The target is a DUF6508 domain-containing protein from Corynebacterium.

Target sequence: MTQKERRSAATSMLQHLEAGETTVEWHPALQEPSGIIALGWPKYPEWLYDGLWSATLYLEHSERFDRDAAMAIYGELFNGEVEHDYGPQSHERLWAELTYVLRGERFCDGHIDTHLKDGSLLSLMKAFAELA

Starting nanobody, numbered sequentially along the chain: QVQLVESGGGSVQAGGSLRLSCAASGSVFGIRLMAWFRQAPGKGREGVAVIKNTPFYADAVKGRFTISQDNAKNTLYLQMNSLKPEDTAMYYCAASVRRFYYITIDEEEIYDYWGQGTQVTVSS

Backbone model:
Amino acid sequence: MTQKERRSAATSMLQHLEAGETTVEWHPALQEPSGIIALGWPKYPEWLYDGLWSATLYLEHSERFDRDAAMAIYGELFNGEVEHDYGPQSHERLWAELTYVLRGERFCDGHIDTHLKDGSLLSLMKAFAELA
Amino acid sequence: QVQLVESGGGSVQAGGSLRLSCAASGSVFGIRLMAWFRQAPGKGREGVAVIKNTPFYADAVKGRFTISQDNAKNTLYLQMNSLKPEDTAMYYCAASVRRFYYITIDEEEIYDYWGQGTQVTVSS
């Protein structure tokens, strides 16, 4: 995947967000008559997940990206040691905020949906468009 | 590494109530699924209740047992009401750090960490 392709996927995501597309369907949590339990999980559209992933990769492959600084910021966000910034002005801070949204899904189904619905993801992707 | 420690077991007369606790420590942020299992003497271990966001129960305990979590304390609970002698068993807390979309209540192999258990004895 090239930087041009990463940027294109991130731009497509921003266009969807600006159009107000905040609906996420969920596979329901239920027990089938067979005894199989469906645990419930979100059905994220490809433009949302691919765009978010591509934005993090684009920033990560930027010429002057400081990975150690970005990881330190991510660590502080993860531990609740600093407040979130949804209009960040640095590649490293933006990477850390986007990574917090993306990786949070590993620990809580619907983490991305929360940031979609509260407008923070739109704000982050507007910041991405300004920096990219 | 996750450590699970059960407590709250004991002896109670039929019709009584007990509340089990399972304190999780270590790398708890990675836990994606928690469950209670039980094993009566001379029997296989069976699933009792499981929770991610929505709780699910074995048929034998529906309406009597309630599984819940306190994420602030990294603690899993099992409220057991209307206890019967057939509920007598060693009760185990289990946790998985892997993502699953579909499970069954008795499926043990999906859990990565287990507590040592707490004994529940229900007398007639």
């Amino acid at each position: 995947m090239t930087q041009k392709e990463r940027r294109s996927a991130a731009t497509s995501m921003l266009q969807h967000l600006e159009a107000g597309e905040t609906t996420v369907e969920w596979h329901p949590a239920l027990q089938e008559p067979s005894g199989i339990i469906a645990l419930g999980w979100p059905k994220y559209p490809e433009w949302l997940y691919d765009g978010l992933w591509s934005a993090t990769l684009y920033l990560e492959h930027s010429e002057r990206f400081d990975r150690d600084a970005a990881m330190a910021i991510y660590g502080e966000l993860f531990n609740g040691e600093v407040e979130h910034d949804y209009g960040p002005q640095s590649h490293e801070r933006l990477w850390a905020e986007l990574t917090y949204v993306l990786r949070g899904e590993r620990f809580c189904d619907g983490h991305i949906d929360t940031h979609l619905k509260d407008g923070s993801l739109l704000s982050l992707m507007k910041a991405f468009a300004e920096l990219a | 590494q996750v450590q699970l420690v059960e407590s709250g077991g004991g002896s109670v007369q039929a019709g009584g109530s007990l509340r089990l606790s399972c304190a999780a420590s270590g790398s708890v942020f990675g836990i994606r699924l928690m469950a209670w299992f039980r094993q009566a003497p001379g029997k296989g271990r069976e699933g009792v209740a499981v929770i991610k966001n929505t709780p699910f129960y074995a048929d034998a305990v529906k309406g009597r047992f309630t599984i819940s979590q306190d994420n602030a304390k990294n603690t899993l609970y099992l409220q057991m009401n209307s206890l019967k002698p057939e509920d007598t068993a060693m009760y185990y807390c289990a946790a998985s750090v892997r993502r699953f979309y579909y499970i069954t209540i008795d499926e043990e192999e999906i859990y990565d960490y287990w507590g040592q258990g707490t004994q529940v004895t229900v007398s007639s």

All structures and binding effects here are predictions, and experiments might show otherwise.

## Mutant 1: Y57F, Y101V

With Y57F and Y101V, predicted affinity fell sharply from that of the starting design, the first incumbent. Binder Tyr101, in CDR3, had shared a backbone hydrogen bond with target Leu39 and rested against target Trp41, while binder Tyr57 only grazed target Gln31. The mutant could not be placed reliably, but valine may have been too short to cover Trp41.

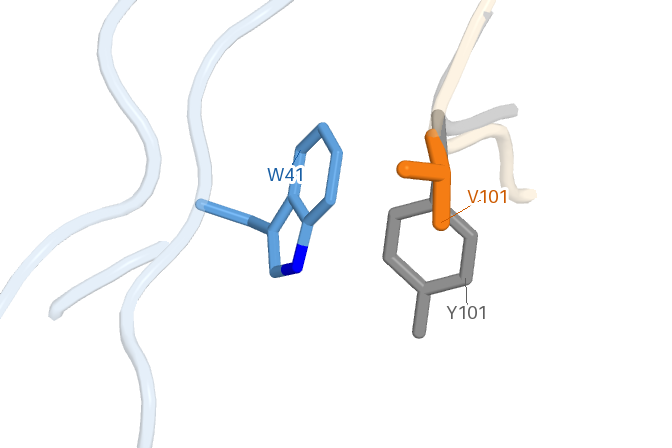
Y101V overlaid on the earlier pose near target Trp41, with the old side chain gray, the new one orange and the target blue. Here and below, any dashes link polar atoms that lie close in one sampled model; the description keeps to bonds found in a majority of the models.

## Mutant 2: G30M, Y101R

G30M and Y101R left predicted affinity about level, so the incumbent stayed. Binder Arg101 kept the tyrosine's contacts and added a salt bridge to target Asp109, while binder Met30 found no lasting partner. However, binder Arg32 lost its own bridge to Asp109 and binder Phe29 left target Phe107, perhaps cancelling the gain.

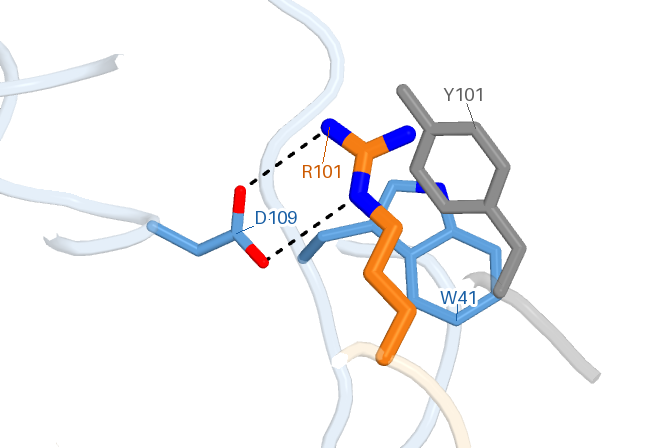
Y101R beside target Trp41 and Asp109.

## Mutant 3: G30M, R32Y

The predicted effect of G30M with R32Y was roughly neutral, and the pair was not kept. In CDR1, Met30 settled against target Phe107. Binder Tyr32 traded arginine's salt bridge to target Asp109 and hydrogen bond to the target Arg106 backbone for packing and a hydrogen bond with Asp109, apparently an even exchange overall.

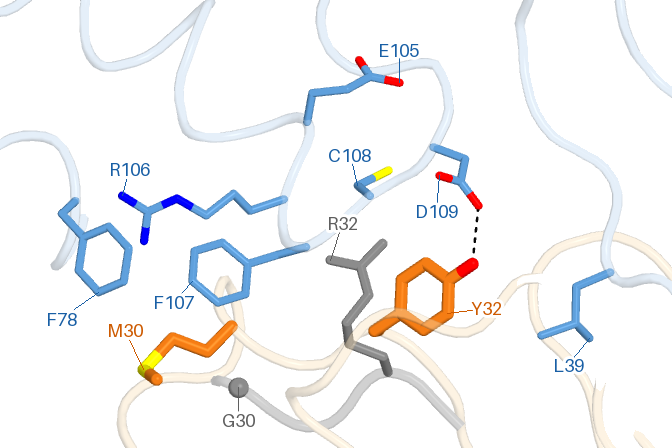
R32Y and G30M with target Phe78, Arg106, Phe107 and Asp109.

## Mutant 4: G30M, R32Y, F100H, Y101R

Together, G30M, R32Y, F100H and Y101R were favored by the calculation, giving a new incumbent. Binder Tyr32 hydrogen-bonded to target Asp109 while binder Arg101 supplied the salt bridge, possibly suiting that carboxylate better than two competing arginines. Binder Met30 covered target Phe107 as binder Phe29 left it. Binder His100, like the phenylalanine, only brushed target Leu39, though its contribution could not be separated from the combination.

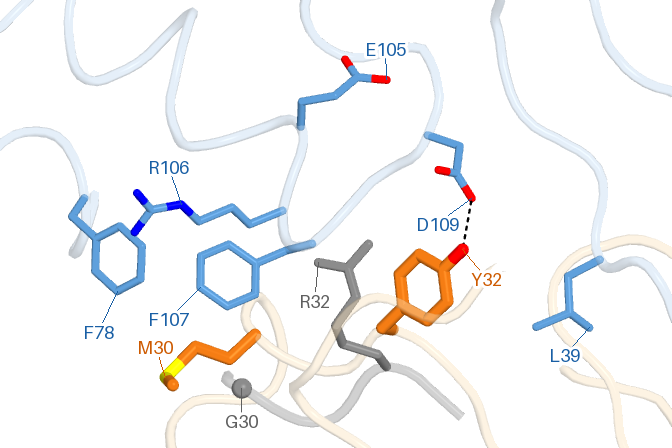
R32Y and G30M among target Leu39, Phe78, Phe107 and Asp109.

## Mutant 5: Y32S, I103W

Y32S and I103W were expected to reduce affinity greatly, and no dependable complex emerged. Binder Ile103 had lain against target Ile37 and Leu39, bonding backbone to backbone with Ile37. Tryptophan may have crowded that pairing, or serine may have been too short to reach target Asp109.

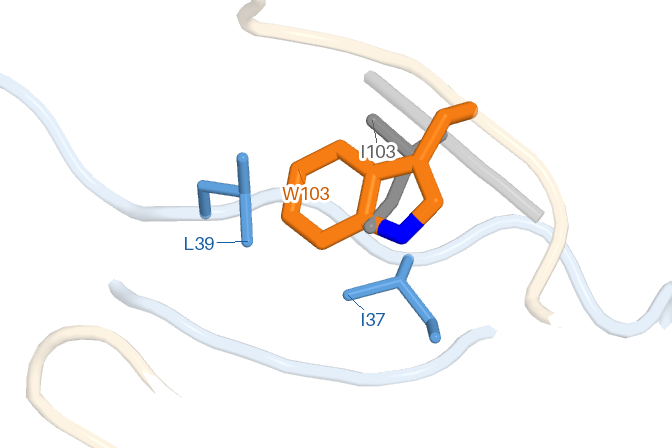
I103W laid onto the earlier pose, with target Ile37 and Leu39.

## Mutant 6: F56Q, H100W

The pair F56Q and H100W was strongly disfavored by the calculation. In CDR2, Phe56 had covered target Ala29, Leu30, Gln31 and Ile37, a largely nonpolar patch that glutamine would probably suit poorly. With the mutant's placement uncertain, crowding by binder Trp100 remained another explanation.

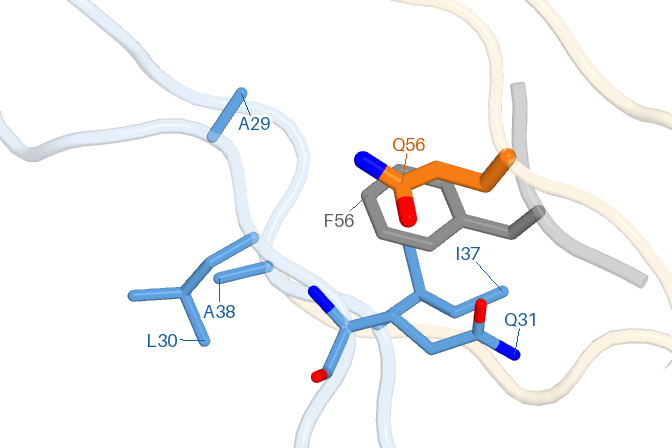
F56Q with target Ala29, Leu30, Gln31 and Ile37.

## Mutant 7: R101M, I105T

After R101M and I105T, predicted affinity fell. Binder Met101 preserved the backbone bond to target Leu39 and the packing on target Trp41, but lacked the charge to pair with target Asp109. Binder position 105 only skimmed target Ile37 before and after, making the lost salt bridge the likelier cause.

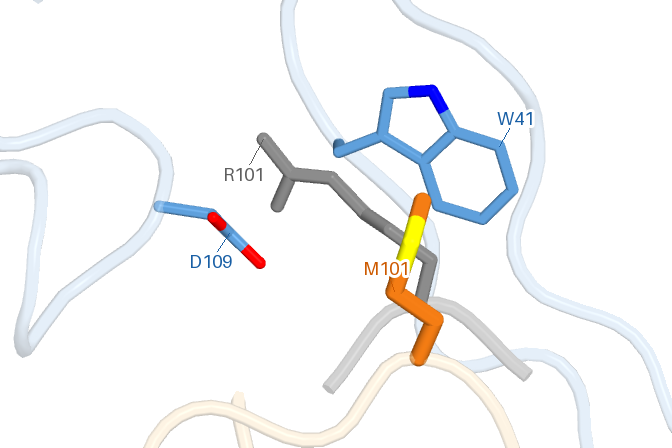
R101M near target Trp41 and Asp109.

## Mutant 8: Y32N, H100P

Y32N and H100P had a negative predicted effect. The shorter binder Asn32 lost tyrosine's hydrogen bond and packing with target Asp109, and new contacts from binder Arg99 to target Arg106 apparently did not compensate. Binder Pro100 remained peripheral, although proline could have restricted the shape of CDR3.

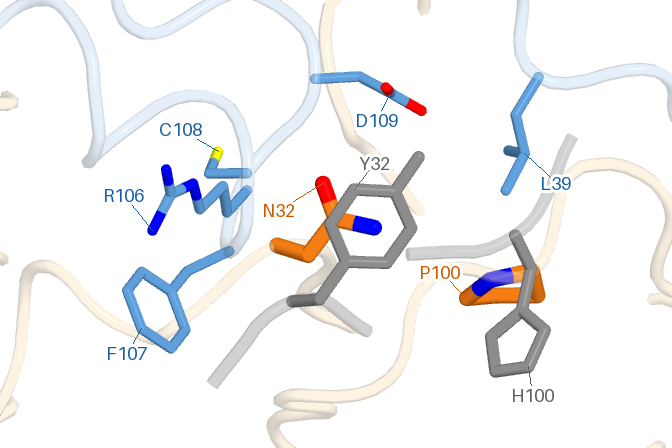
Y32N and H100P with target Leu39, Phe107, Cys108 and Asp109.

## Mutant 9: V50I, F56L

With V50I and F56L, predicted affinity fell steeply, and the binding geometry was unresolved. Binder Val50 had made only glancing contact with target Ile37. Leucine kept binder position 56 hydrophobic, so the patch around target Ala29 may need a broad, flat ring, though the larger binder Ile50 could also have interfered.

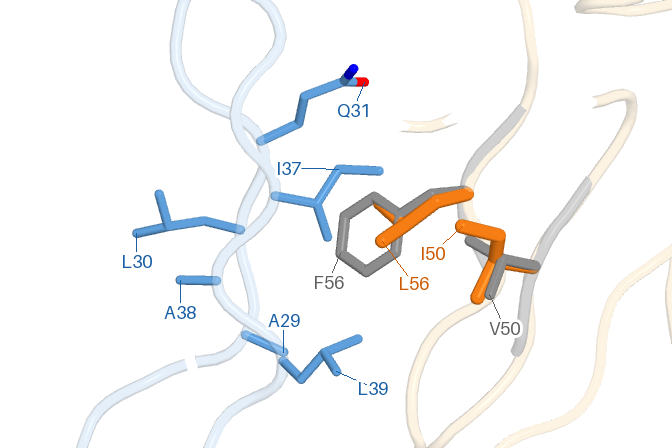
F56L and V50I overlaid on the earlier pose near target Ala29, Leu30, Gln31 and Ile37.

## Mutant 10: F56Q, Y57K, R101K, I103R

F56Q, Y57K, R101K and I103R were heavily disfavored by the calculation, which found no trustworthy arrangement. Binder Phe56 and Ile103 had both packed against target Ile37. Putting polar or charged groups on that oily surface was plausibly costly, although the two new lysines could not be cleared of blame.

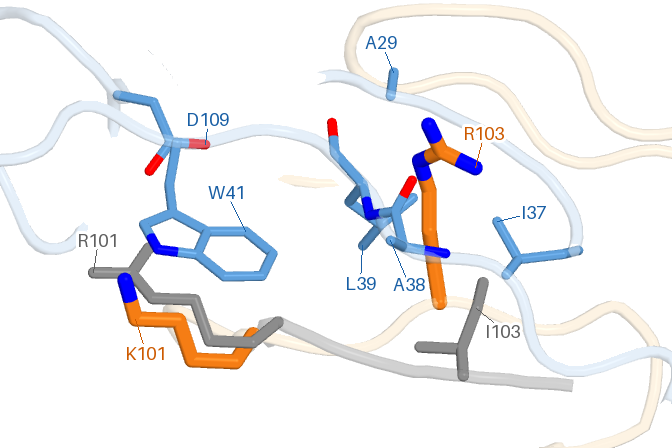
R101K and I103R on the earlier pose, with target Ile37, Leu39, Trp41 and Asp109.

## Mutant 11: Y57Q, R99W

For Y57Q with R99W, the predicted effect was strongly negative, with no reliable placement. In the incumbent, binder Tyr57 merely grazed target Gln31, as binder Arg99 did target Glu105, Arg106 and Asp109. Such light contacts did not explain so large a loss.

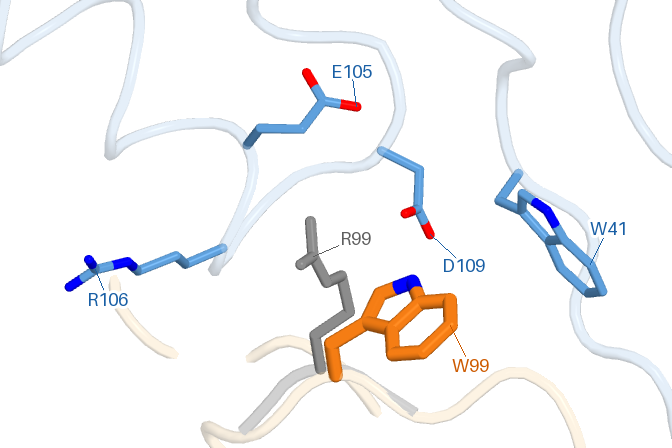
R99W superimposed on the earlier pose beside target Trp41, Glu105, Arg106 and Asp109.

## Mutant 12: V97I, R99E, R101M, I103F

V97I, R99E, R101M and I103F were expected to reduce affinity severely. Binder Val97 had lacked a steady partner, but the other changes removed positive charges near target Glu105 and Asp109, added a negative one, and put more bulk against target Ile37. Repulsion and crowding were both plausible, but the structure was too uncertain to distinguish them.

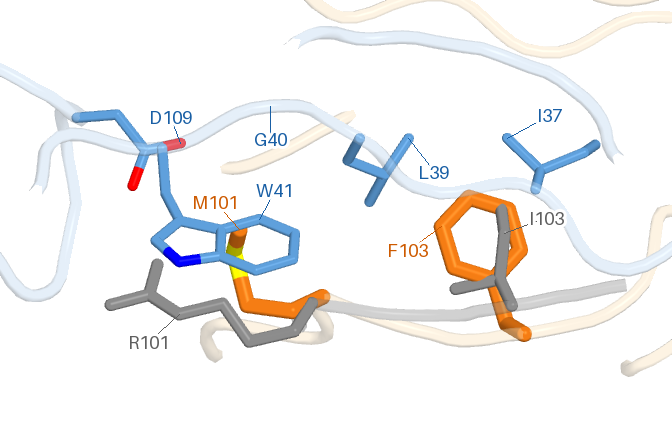
R101M and I103F laid onto the earlier pose near target Ile37, Leu39, Trp41 and Asp109.

## Mutant 13: T54V, Y102V

T54V and Y102V lowered predicted affinity. Binder Val54 met target Ala29 just as threonine had. Binder Tyr102, however, had spanned target Ile36, Ala38 and Trp41, whereas valine scarcely reached target Ile36 and Ile37, suggesting that the missing ring mattered more.

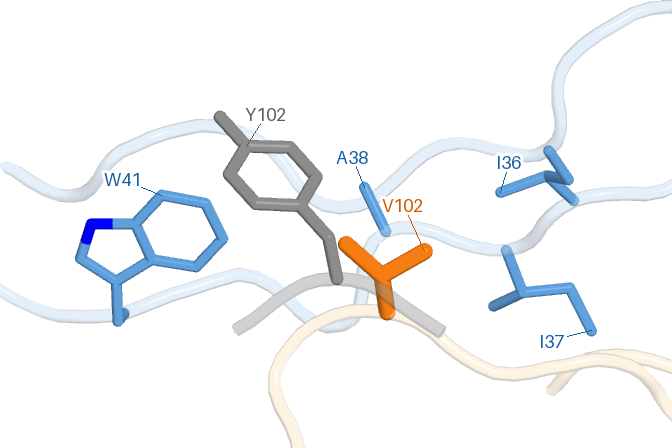
Y102V with target Ile36, Ile37, Ala38 and Trp41.

## Mutant 14: K52G, V97T

With K52G and V97T, predicted affinity rose sharply, and this design replaced mutant 4 as the incumbent. Binder Lys52 had hydrogen-bonded to the backbones of target Leu39 and Gly40, packed against Leu39 and formed a salt bridge with target Asp109. Glycine gave all this up, and binder Thr97 only brushed target Phe107.

Elsewhere, binder Asn53 and framework Lys73 gained hydrogen bonds to the backbones of target Asp109 and Phe107, respectively, and binder Phe29 reached target Asn79. Removing the lysine may have let the surfaces settle together better, though neither change was tested alone. A residue with many contacts can still be dispensable.

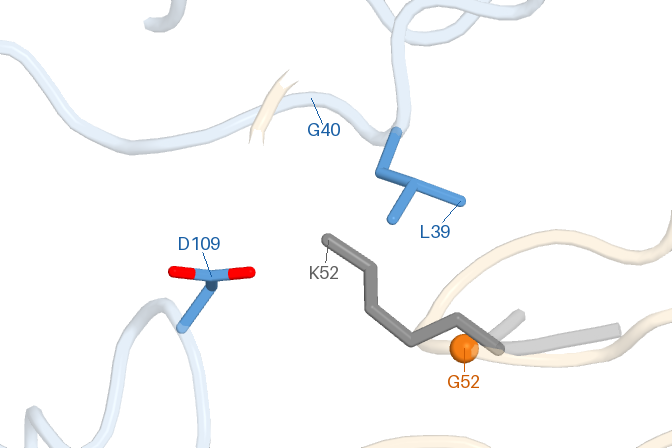
K52G beside target Leu39, Gly40 and Asp109.

## Mutant 15: F29Y, Y32H, Y57E, T104V

F29Y, Y32H, Y57E and T104V had a large negative predicted effect. Binder His32 still lay against target Asp109 but lost the hydrogen bond, along with packing on target Leu39 and Phe107. Binder Tyr29 kept target Phe78 but exchanged target Asn79 for target Tyr100, Gly104 and His111. Binder Val104 loosened from target Ile36, binder Glu57 had no stable partner, and binder Lys73 lost its hydrogen bond, so the damage was probably shared.

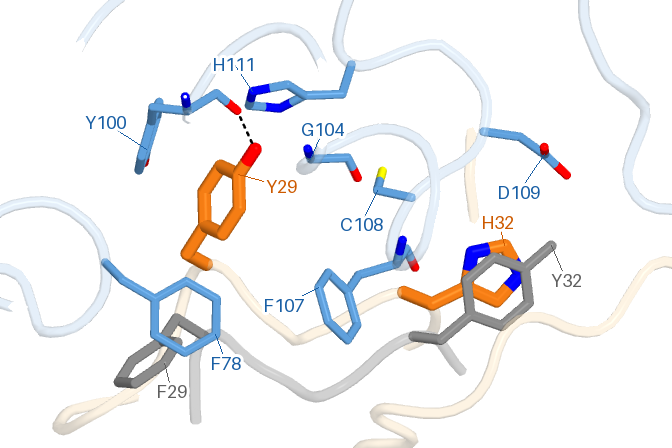
F29Y and Y32H among target Phe78, Tyr100, Phe107, Asp109 and His111.

## Mutant 16: Y57H, Y102W

Y57H and Y102W were disfavored by the calculation. Binder Trp102 covered target Ile36, Ala38 and Trp41 as tyrosine had, and binder His57 lost only a faint contact with target Gln31. The contacts offered no clear reason for the decline.

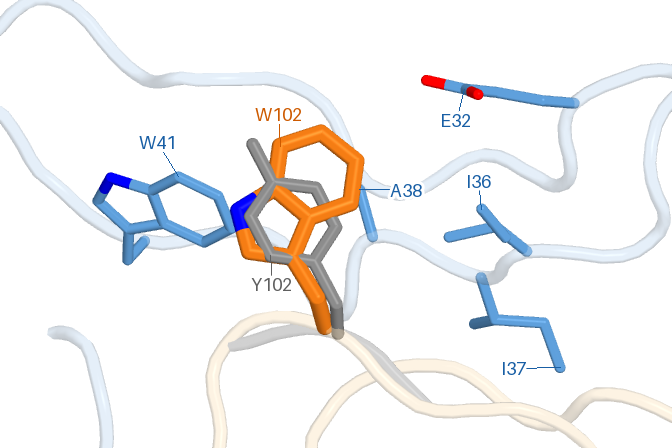
Y102W against target Ile36, Ala38 and Trp41.

## Mutant 17: N53K, Y102H

N53K and Y102H were expected to reduce affinity markedly. Binder Lys53 leaned on target Trp26 in place of asparagine's hydrogen bond to the target Asp109 backbone, and binder Thr54 left target Ala29. Binder His102 retained tyrosine's partners, which pointed toward a disturbed CDR2 without excluding a cost from the smaller ring.

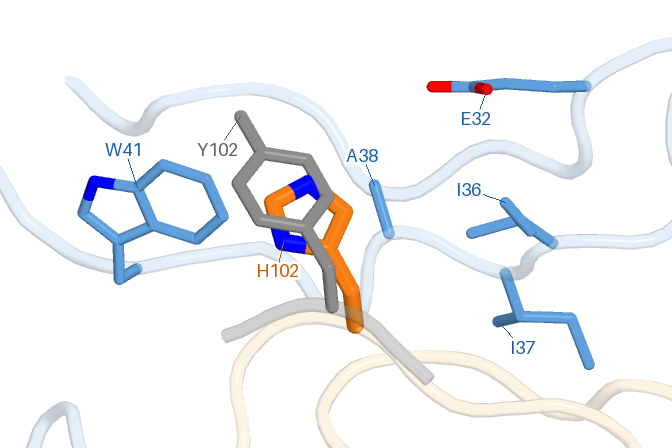
Y102H against target Ile36, Ala38 and Trp41.

## The final design and what the predictions favor

Mutant 14 was the best overall, carrying G30M, R32Y, K52G, V97T, F100H and Y101R. Its predicted affinity was far above the starting design's, with moderate confidence in the modelled interface.

Final sequence: QVQLVESGGGSVQAGGSLRLSCAASGSVFMIYLMAWFRQAPGKGREGVAVIGNTPFYADAVKGRFTISQDNAKNTLYLQMNSLKPEDTAMYYCAASTRRHRYITIDEEEIYDYWGQGTQVTVSS

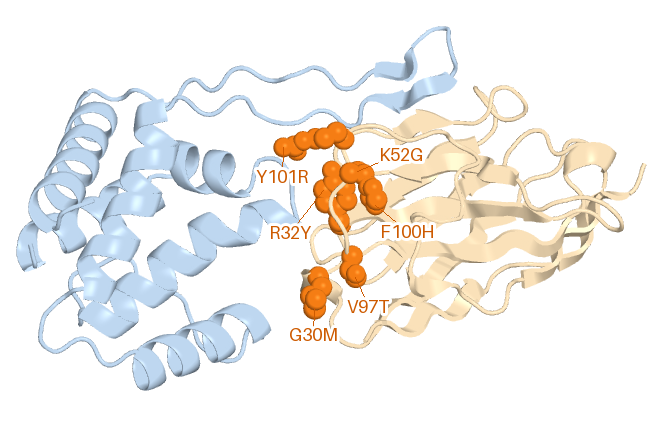
The final complex, with the target pale blue, the binder pale orange and side chains that differ from the start as orange spheres.

The predictions favor a binder whose positions 101 and 103 pair backbone to backbone with target Leu39 and Ile37. Around that largely hydrophobic strand, they favor the aromatic rings of binder Phe56 and Tyr102 and the compact, nonpolar Ile103. At target Asp109, they favor a salt bridge from binder Arg101 combined with a hydrogen bond from binder Tyr32. Nearby, binder Phe29 and Met30 provide hydrophobic cover for target Phe78 and Phe107. Binder Gly52 with Thr97 is preferred, in an arrangement where binder Asn53 and Lys73 bond to the target backbone.

Because changes always came in groups, warnings about single binder positions remain inferences. The predictions argue against losing the ring at 56, replacing tyrosine at 32 or 102, putting bulk or charge at 103, placing lysine at 53, or removing the arginines at 99 and 101 near the target's acidic residues.